# An antibody Fv against nuclear transport factor 2

How does an antibody grip a surface where greasy and polar groups lie side by side? That was the problem posed by nuclear transport factor 2 from Periophthalmus magnuspinnatus. Along a helix and its neighboring strands, aromatic rings that favor burial sit among amides and charges that need water or a polar partner.

The target: MFSQKQHQEEAQQVGSQFVRYYYNLFDTDRQQLQNLYTPESLLYWHGEVCRGSTQISSGITNLPFNKIVHVITTDDHQLTPQNYILSMVIGQLQMDSNRPVNFHETFLLKKESQSWMLINQAFRFTS

The starting Fv: VH: QVQLLESGAVLARPGTSVKISCKASGFTYKYPITHWVKQRPGQGLEWIGGNIPGFGATMYDPKFQGRVTITADTSTSTVFMELSSLRSEDTAVYYCARTGPSGEIYWGQGTLVTVSS VL: DIQMTQSPSSLSASVGDRVTITCKASQDVYKYLSWYQQKPEKAPKSLIYYAKNLADGVPSRFSGSGSGTDYTLTISSLQPEDFATYYCLQDFRFLLTFGGGTKVEIK

The two are predicted to dock like this:
């Protein structure tokens, strides 16, 4: 019998591992991010929407930089009533040799079969 | 209290495959990241690959890509590493390592694989 | 790949000495730098994680410092049980990379 505390701790662990994996992949091989999305996934990038894994991956792949590093400052993860994982990230990113900039990103993960899929996502620079 | 137990030592011929296991006990979380690390006699530590079971994701060092397969059975808290097309330089101790809740890594006792003709 | 260069490769010291081991990364690892102790024919043991945090059960004579590409492990007063090889490890990337190790021999 799983307690609510155990489910919350599991969600925190999965969420934390997901955001580390996501940014690692983004920074080193962002074409592989497509595998994290579904046809129904939504990405909001400063209010502009991309729908589905193909459009989202194309948008990410076409971003105008050669080198990027994401560094997580704070991340929070919780299990929703629908058993999704809601994740919030605050961090800094550096594109090429530019000054690092602050960002905020939110992820919603849904478990499908034996893996978690990224179904909703919103990104903004915060300054 | 967290323990990682690896399968026993293996003596193998060149060109064959070996599959070693890493079973965890004392873990309270379902999706631990697992790494496999190689250490040749008298040498340093070398990462082979890792498994992220919550997403079905596995990453490999390009040096081992195509010869190594990492799989997991979450119901038994066991991760496997299979290395194929064995050669003499694969003679080493193979460690599994899993992340703990505070970010430190717990290590298995190591599995000696000896490849001899 | 992030390359980790560890120095010295070996050293000899007396019980009570202050020992300093350095690790340089080929790029910023943002303090995702850990230190491990390994004795002959034993698995590595965690000492320090996130550059400066002492792992559970590790004596306070061990300390870590550094940022960016340059990191240091210090043993403030060497004890007989500290004879071992020490490795740094970056885990900023999942493709983990290790320093070449520093063998500490007690005179």
């Amino acid at each position: 019998m799983f307690s609510q505390k155990q489910h919350q701790e599991e969600a925190q662990q999965v969420g934390s591992q997901f955001v580390r994996y996501y940014y690692n992949l983004f920074d080193t091989d962002r074409q592989q991010l497509q595998n994290l999305y579904t046809p129904e996934s939504l990405l909001y990038w400063h209010g502009e929407v991309c729908r589905g894994s193909t459009q989202i991956s194309s948008g990410i792949t076409n971003l105008p930089f050669n080198k990027i590093v994401h560094v997580i400052t704070t991340d929070d993860h919780q299990l929703t009533p629908q058993n999704y994982i809601l994740s919030m990230v605050i961090g800094q990113l550096q594109m090429d040799s530019n000054r690092p900039v602050n960002f905020h990103e939110t992820f919603l993960l849904k478990k499908e079969s034996q893996s978690w899929m990224l179904i909703n996502q919103a990104f903004r620079f915060t300054s | 209290q967290v323990q990682l137990l690896e399968s026993g030592a293996v003596l193998a011929r060149p060109g064959t495959s070996v599959k070693i296991s890493c079973k965890a006990s004392g873990f309270t979380y379902k999706y631990p990241i697992t790494h496999w690390v190689k250490q040749r006699p008298g040498q340093g530590l070398e990462w082979i690959g890792g498994n992220i079971p919550g997403f079905g994701a596995t990453m490999y060092d390009p040096k081992f890509q195509g010869r190594v397969t990492i799989t997991a059975d979450t119901s038994t808290s066991t991760v496997f590493m299979e290395l194929s097309s064995l050669r003499s330089e694969d003679t080493a101790v193979y460690y599994c390592a899993r992340t703990g809740p505070s970010g430190e890594i717990y290590w298995g006792q190591g599995t000696l694989v000896t490849v001899s003709s | 790949d992030i390359q980790m260069t560890q120095s010295p490769s070996s050293l000899s010291a007396s019980v009570g000495d202050r020992v300093t081991i350095t690790c340089k990364a080929s790029q910023d690892v943002y303090k995702y730098l850990s230190w491990y102790q390994q004795k002959p024919e034993k698995a590595p043991k965690s000492l320090i994680y996130y550059a400066k945090n002492l792992a559970d059960g590790v004596p306070s004579r061990f300390s870590g410092s550094g940022s960016g590409t340059d990191y240091t492990l210090t043993i403030s007063s060497l004890q007989p049980e500290d004879f071992a090889t020490y490795y740094c490890l970056q885990d900023f990337r999942f493709l983990l990379t290790f320093g070449g190790g520093t063998k500490v021999e007690i005179k």

HC and LC mark the antibody's heavy and light chains, each numbered sequentially. Every structure and binding change here was predicted by computer, and none was observed in an experiment.

At the start, HC loops lay over target E10 through Y21 and reached W116, while LC loops met target R20 through T28, V69 and V71. Each trial was built on, and compared with, the best design so far.

## 1. HC Y31W and LC R93D

Predicted binding was much weaker. In CDR-H1, HC Y31 had rested against target E10 and V14 and hydrogen-bonded to K111. In CDR-L3, LC R93 had formed a salt bridge with target D27. Tryptophan lacks the hydroxyl, and aspartate would put like charges together. Either could have mattered, but the variant could not be reliably placed on the target.

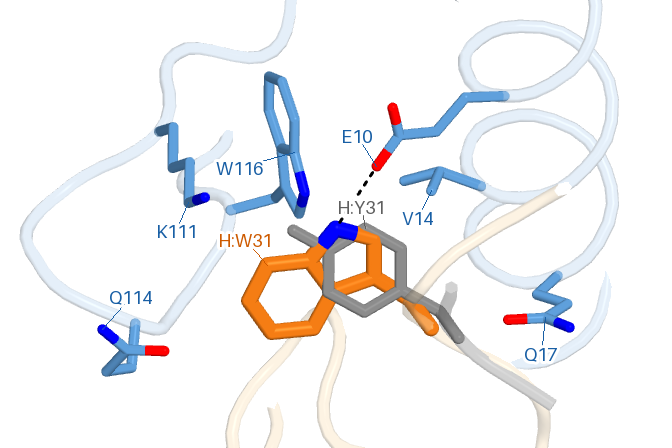
HC Y31W near target E10, V14 and K111, with the old side chain gray, the new one orange and target residues blue. In every panel, a dashed line is a polar contact in that particular model; the text follows the consensus of the predictions, so the two can differ.

## 2. HC Y29D and HC I33G

This CDR-H1 pair was predicted to be strongly deleterious. HC Y29 had touched target Q13, and HC I33 target Q17. Both mutations removed nonpolar surface that probably supported the loop against the helix. The new binding geometry was uncertain, and their effects could not be separated.

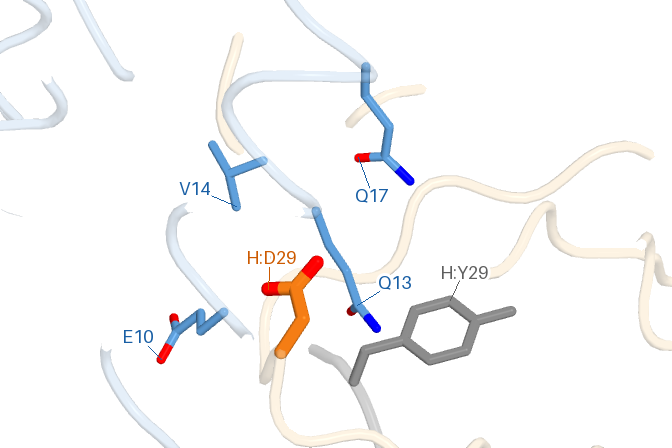
HC Y29D with target E10, Q13, V14 and Q17.

## 3. LC R93Y

Predicted binding fell sharply, and no dependable complex emerged. The arginine had lain against target D27 and T28, and neutral tyrosine could not reproduce its salt bridge to D27. The starting design may have relied on that attraction.

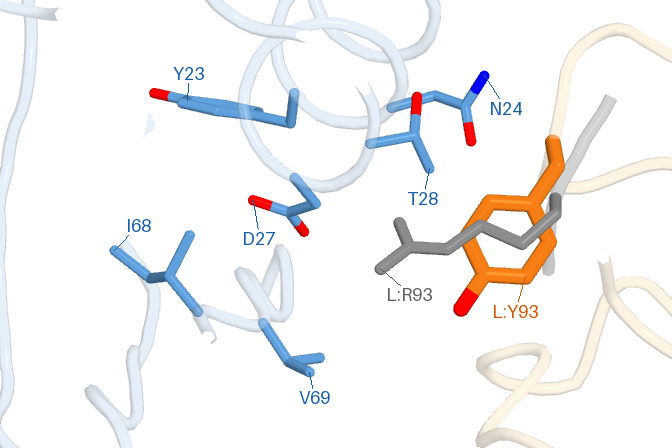
LC R93Y with target N24, D27 and T28.

## 4. LC F92S

Serine was predicted to be highly deleterious. This CDR-L3 phenylalanine had covered target V69 and V71 while its backbone hydrogen-bonded to N24. A small polar side chain offers little substitute for a phenyl ring, which may explain why the Fv's position became uncertain.

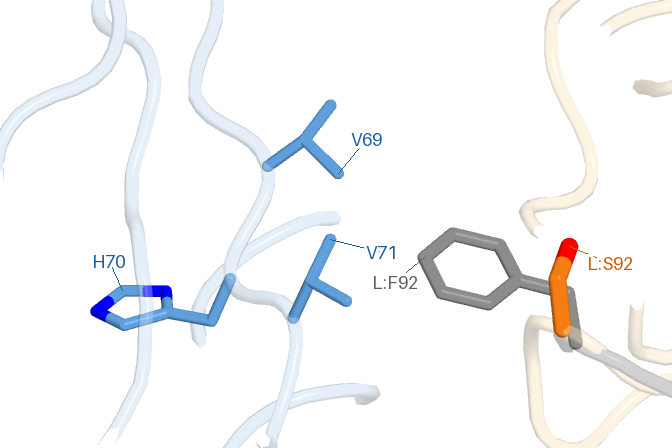
LC F92S, laid onto the earlier design's pose, with target V69, H70 and V71.

## 5. LC F92S and LC F94I

Predicted binding was again far weaker, without a trustworthy placement. LC F94 had contacted target R20, Y21 and N24, so CDR-L3 now lacked both its rings. Because LC F92S alone had been so damaging, we learned little about the isoleucine.

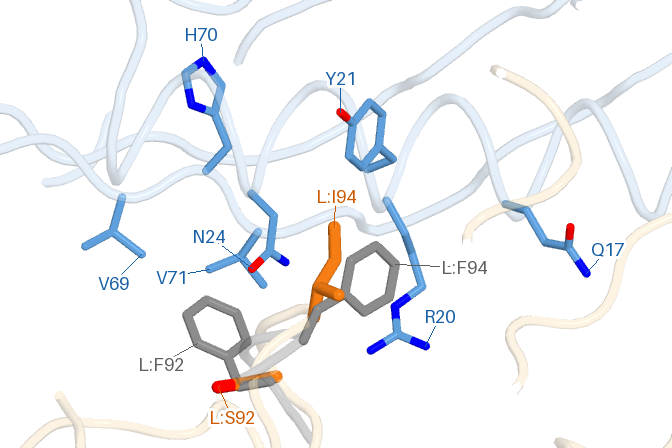
LC F94I and LC F92S, laid onto the earlier design's pose, with target R20, Y21, N24, V69 and V71.

## 6. LC F94L

Predicted binding was stronger, and this became the best design so far. Leucine gave up the ring's contact with target R20, kept Y21 and N24, and added a hydrogen bond from its backbone to N24. HC F55 also reached target Y21. The smaller hydrophobic side chain may have let the loops settle more closely on the helix.

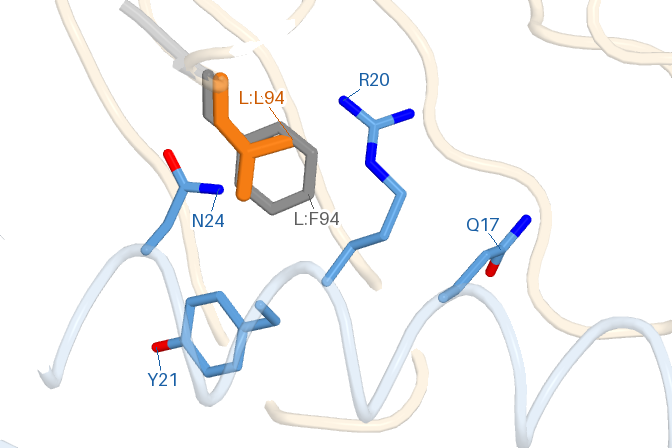
LC F94L with target Q17, R20, Y21 and N24.

## 7. HC G54A and HC A57I

Together, these CDR-H2 mutations were predicted to be strongly deleterious. HC A54 kept the backbone-to-backbone hydrogen bond with target W116 and, along with HC F55, gained contact with V14. HC I57 met target Y21, as alanine had. However, LC L94 lost its hold on target N24, and LC F92 left V71. Added bulk may have shifted the Fv, though neither mutation was tested alone.

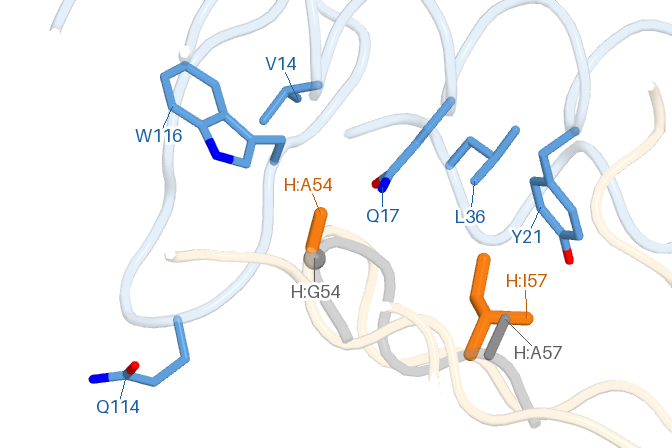
HC G54A and HC A57I with target V14, Y21 and W116.

## 8. HC K30T and HC I52L

This pair was predicted to be beneficial, and both were carried forward. In CDR-H1, threonine hydrogen-bonded to target E10, which lysine had only leaned against. In CDR-H2, leucine preserved isoleucine's contact with target Y21. HC F55 gained target V14, while LC F92 lost V71 but made a backbone hydrogen bond to R20. The new polar contacts may have helped, but the credit belonged to the pair.

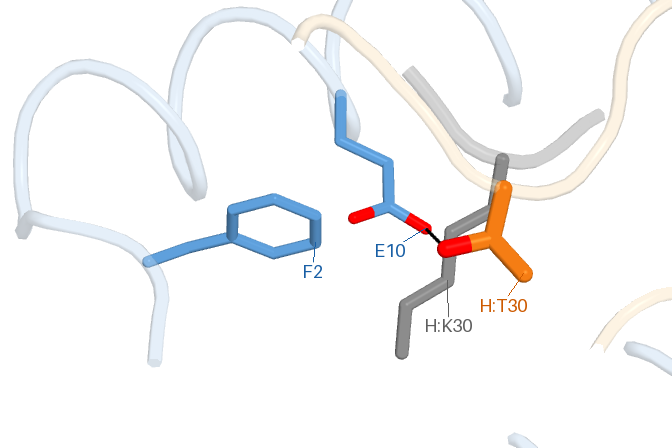
HC K30T with target F2 and E10.

## 9. LC F92R and LC R93Y

Predicted binding was weaker. LC R92 kept the backbone hydrogen bond to target R20 but lost N24 and V69. LC Y93 left target D27 and T28 to lie against R20 and hydrogen-bond to the backbone of H70. Gains elsewhere, including a salt bridge from LC D91 to target R20, apparently did not offset the losses, which included LC Y30's contact with target V69.

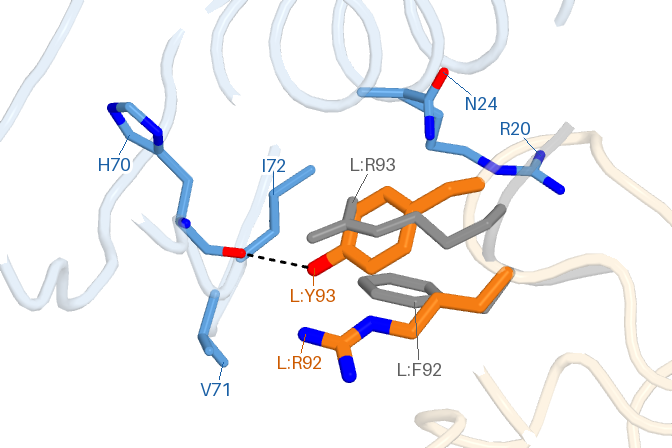
LC R93Y and LC F92R, with the old binder laid onto the new pose, beside target R20, N24 and H70.

## 10. HC I33V and HC I105A

Trimming both isoleucines was predicted to be deleterious. HC V33 still touched target Q17, and HC position 105, in CDR-H3, had no stable target contact before or after. LC F92 lost its backbone hydrogen bond to target R20, hinting at an indirect effect, but the local contacts did not explain the result.

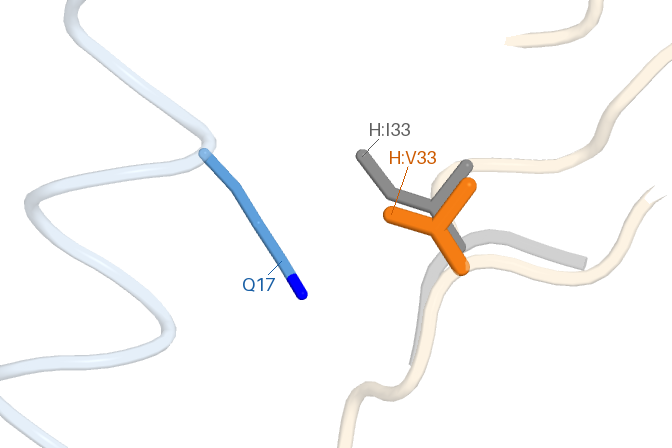
HC I33V with target Q17.

## 11. LC F92R

With this single mutation, predicted binding was far weaker and the docking unreliable. Arginine replaced a ring that had touched target V69 and put positive charge near target R20, probably a poor exchange. The milder loss in trial 9 suggested that LC R93Y had partly compensated.

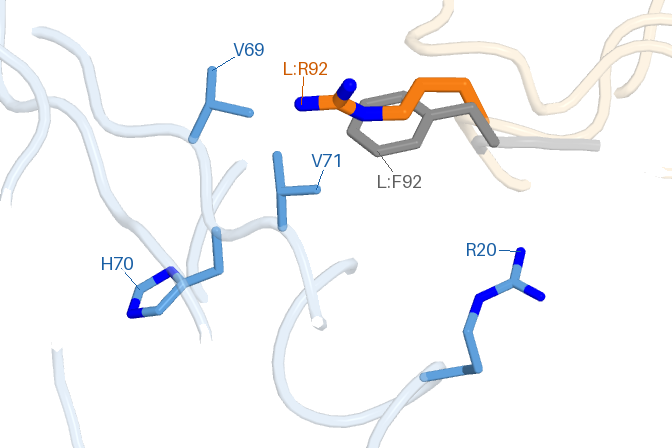
LC F92R, laid onto the earlier design's pose, with target R20, V69 and V71.

## 12. LC K31N and LC F92R

The combination was predicted to be severely deleterious. LC K31, in CDR-L1, had made no lasting target contact. Removing its positive charge did not make up for the arginine, and the complex remained poorly defined.

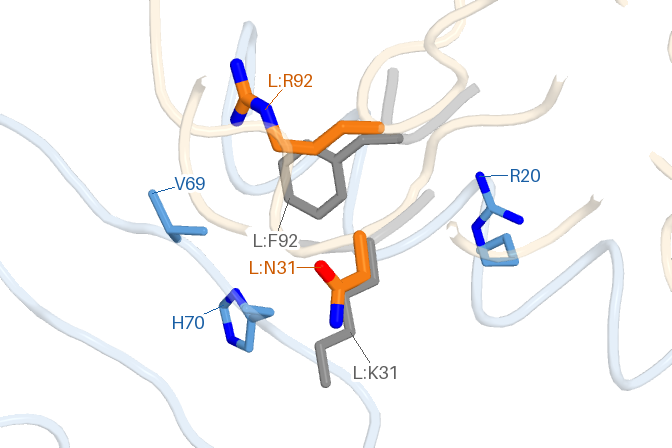
LC F92R and LC K31N, laid onto the earlier design's pose, with target R20, V69 and H70.

## 13. HC G54A and LC R93Y

Predicted binding was stronger, making this the best design so far. The new methyl of HC A54 touched target V14, and its backbone bond to W116 survived. LC Y93 traded the salt bridge with target D27 for contact with N24. HC Y31 gained a hydrogen bond to target W116, and LC Y30 moved from target V69 to I72, hydrogen-bonding to its backbone. HC Y29 and T30 lost their contacts with target E10.

Both mutations had appeared in designs with weaker predicted binding, so their value seemed to depend on the surrounding residues. Neither could be credited alone.

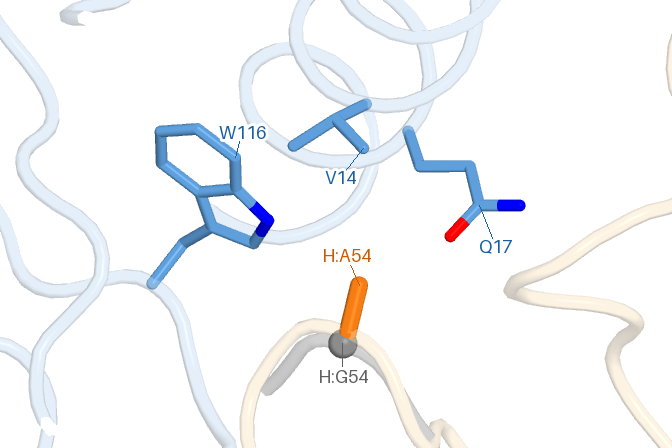
HC G54A with target V14, Q17 and W116.

## 14. HC P32V and LC F92Y

Predicted binding dropped steeply, leaving no credible placement. HC P32 had no persistent target contact but may have shaped CDR-H1. LC F92 now lay against target R20, where an added hydroxyl might have fitted poorly. Either mutation could have been responsible.

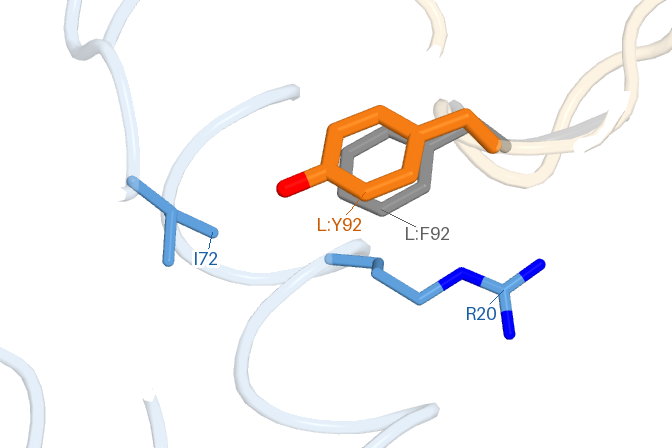
LC F92Y, laid onto the earlier design's pose, with target R20 and I72.

## 15. LC Y32L

Leucine at this CDR-L1 position was predicted to be strongly deleterious. Tyrosine had lain against target R20, whereas leucine made no stable contact. LC D91 also lost its backbone hydrogen bond to target R20, and LC Y30 its packing against I72. An aromatic face can attract arginine's positive charge, and this one may have organized the neighboring contacts.

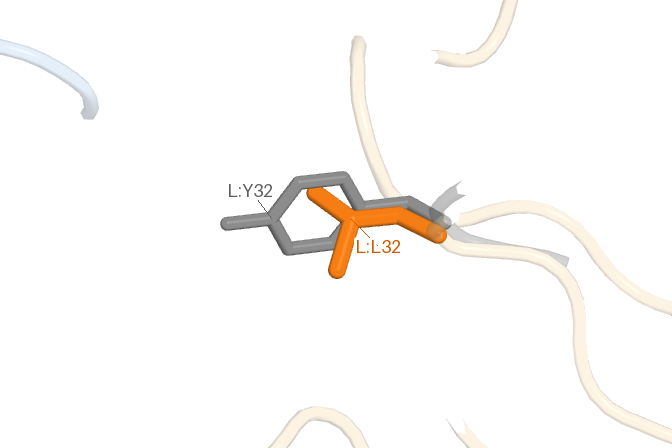
LC Y32L, with the old binder laid onto the new pose and no target residue close enough to be drawn.

## What this target wants from a binder

The best design overall came from trial 13 and carried HC K30T, I52L and G54A with LC R93Y and F94L. Its predicted binding was much stronger than at the start, and its interface was modelled with confidence.

Its sequence: VH: QVQLLESGAVLARPGTSVKISCKASGFTYTYPITHWVKQRPGQGLEWIGGNLPAFGATMYDPKFQGRVTITADTSTSTVFMELSSLRSEDTAVYYCARTGPSGEIYWGQGTLVTVSS VL: DIQMTQSPSSLSASVGDRVTITCKASQDVYKYLSWYQQKPEKAPKSLIYYAKNLADGVPSRFSGSGSGTDYTLTISSLQPEDFATYYCLQDFYLLLTFGGGTKVEIK

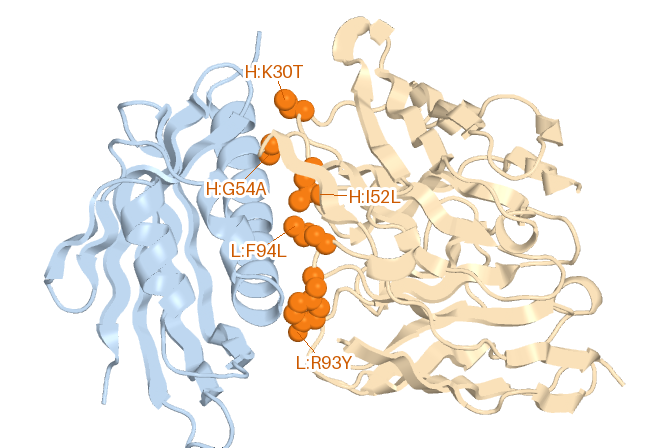
The whole final complex, with the target pale blue, the binder pale orange and side chains that differ from the start as orange spheres.

The predictions favored hydrophobic cover for the target's helix, edged with hydrogen bonds. HC F55, never varied, spanned target V14, Q17, F18, Y21 and W116. HC L52, A57 and M59 gathered around target Y21, where leucine suited LC position 94 better than phenylalanine. HC I33 met target Q17. HC Y31 hydrogen-bonded to target K111 and W116, and small HC A54 touched V14 while pairing backbones with W116.

Around target R20, the predictions favored the aromatic rings of LC Y32 and F92, with backbone hydrogen bonds from LC D91 and F92. Tyrosines at LC positions 30 and 93 reached target I72 and N24, though LC Y93 helped only as part of a combination.

The predictions argued most clearly against serine or arginine at LC position 92 and leucine at LC position 32. More tentatively, since these mutations came in pairs, they discouraged shrinking HC I33, enlarging HC A57, or replacing HC Y31 or P32.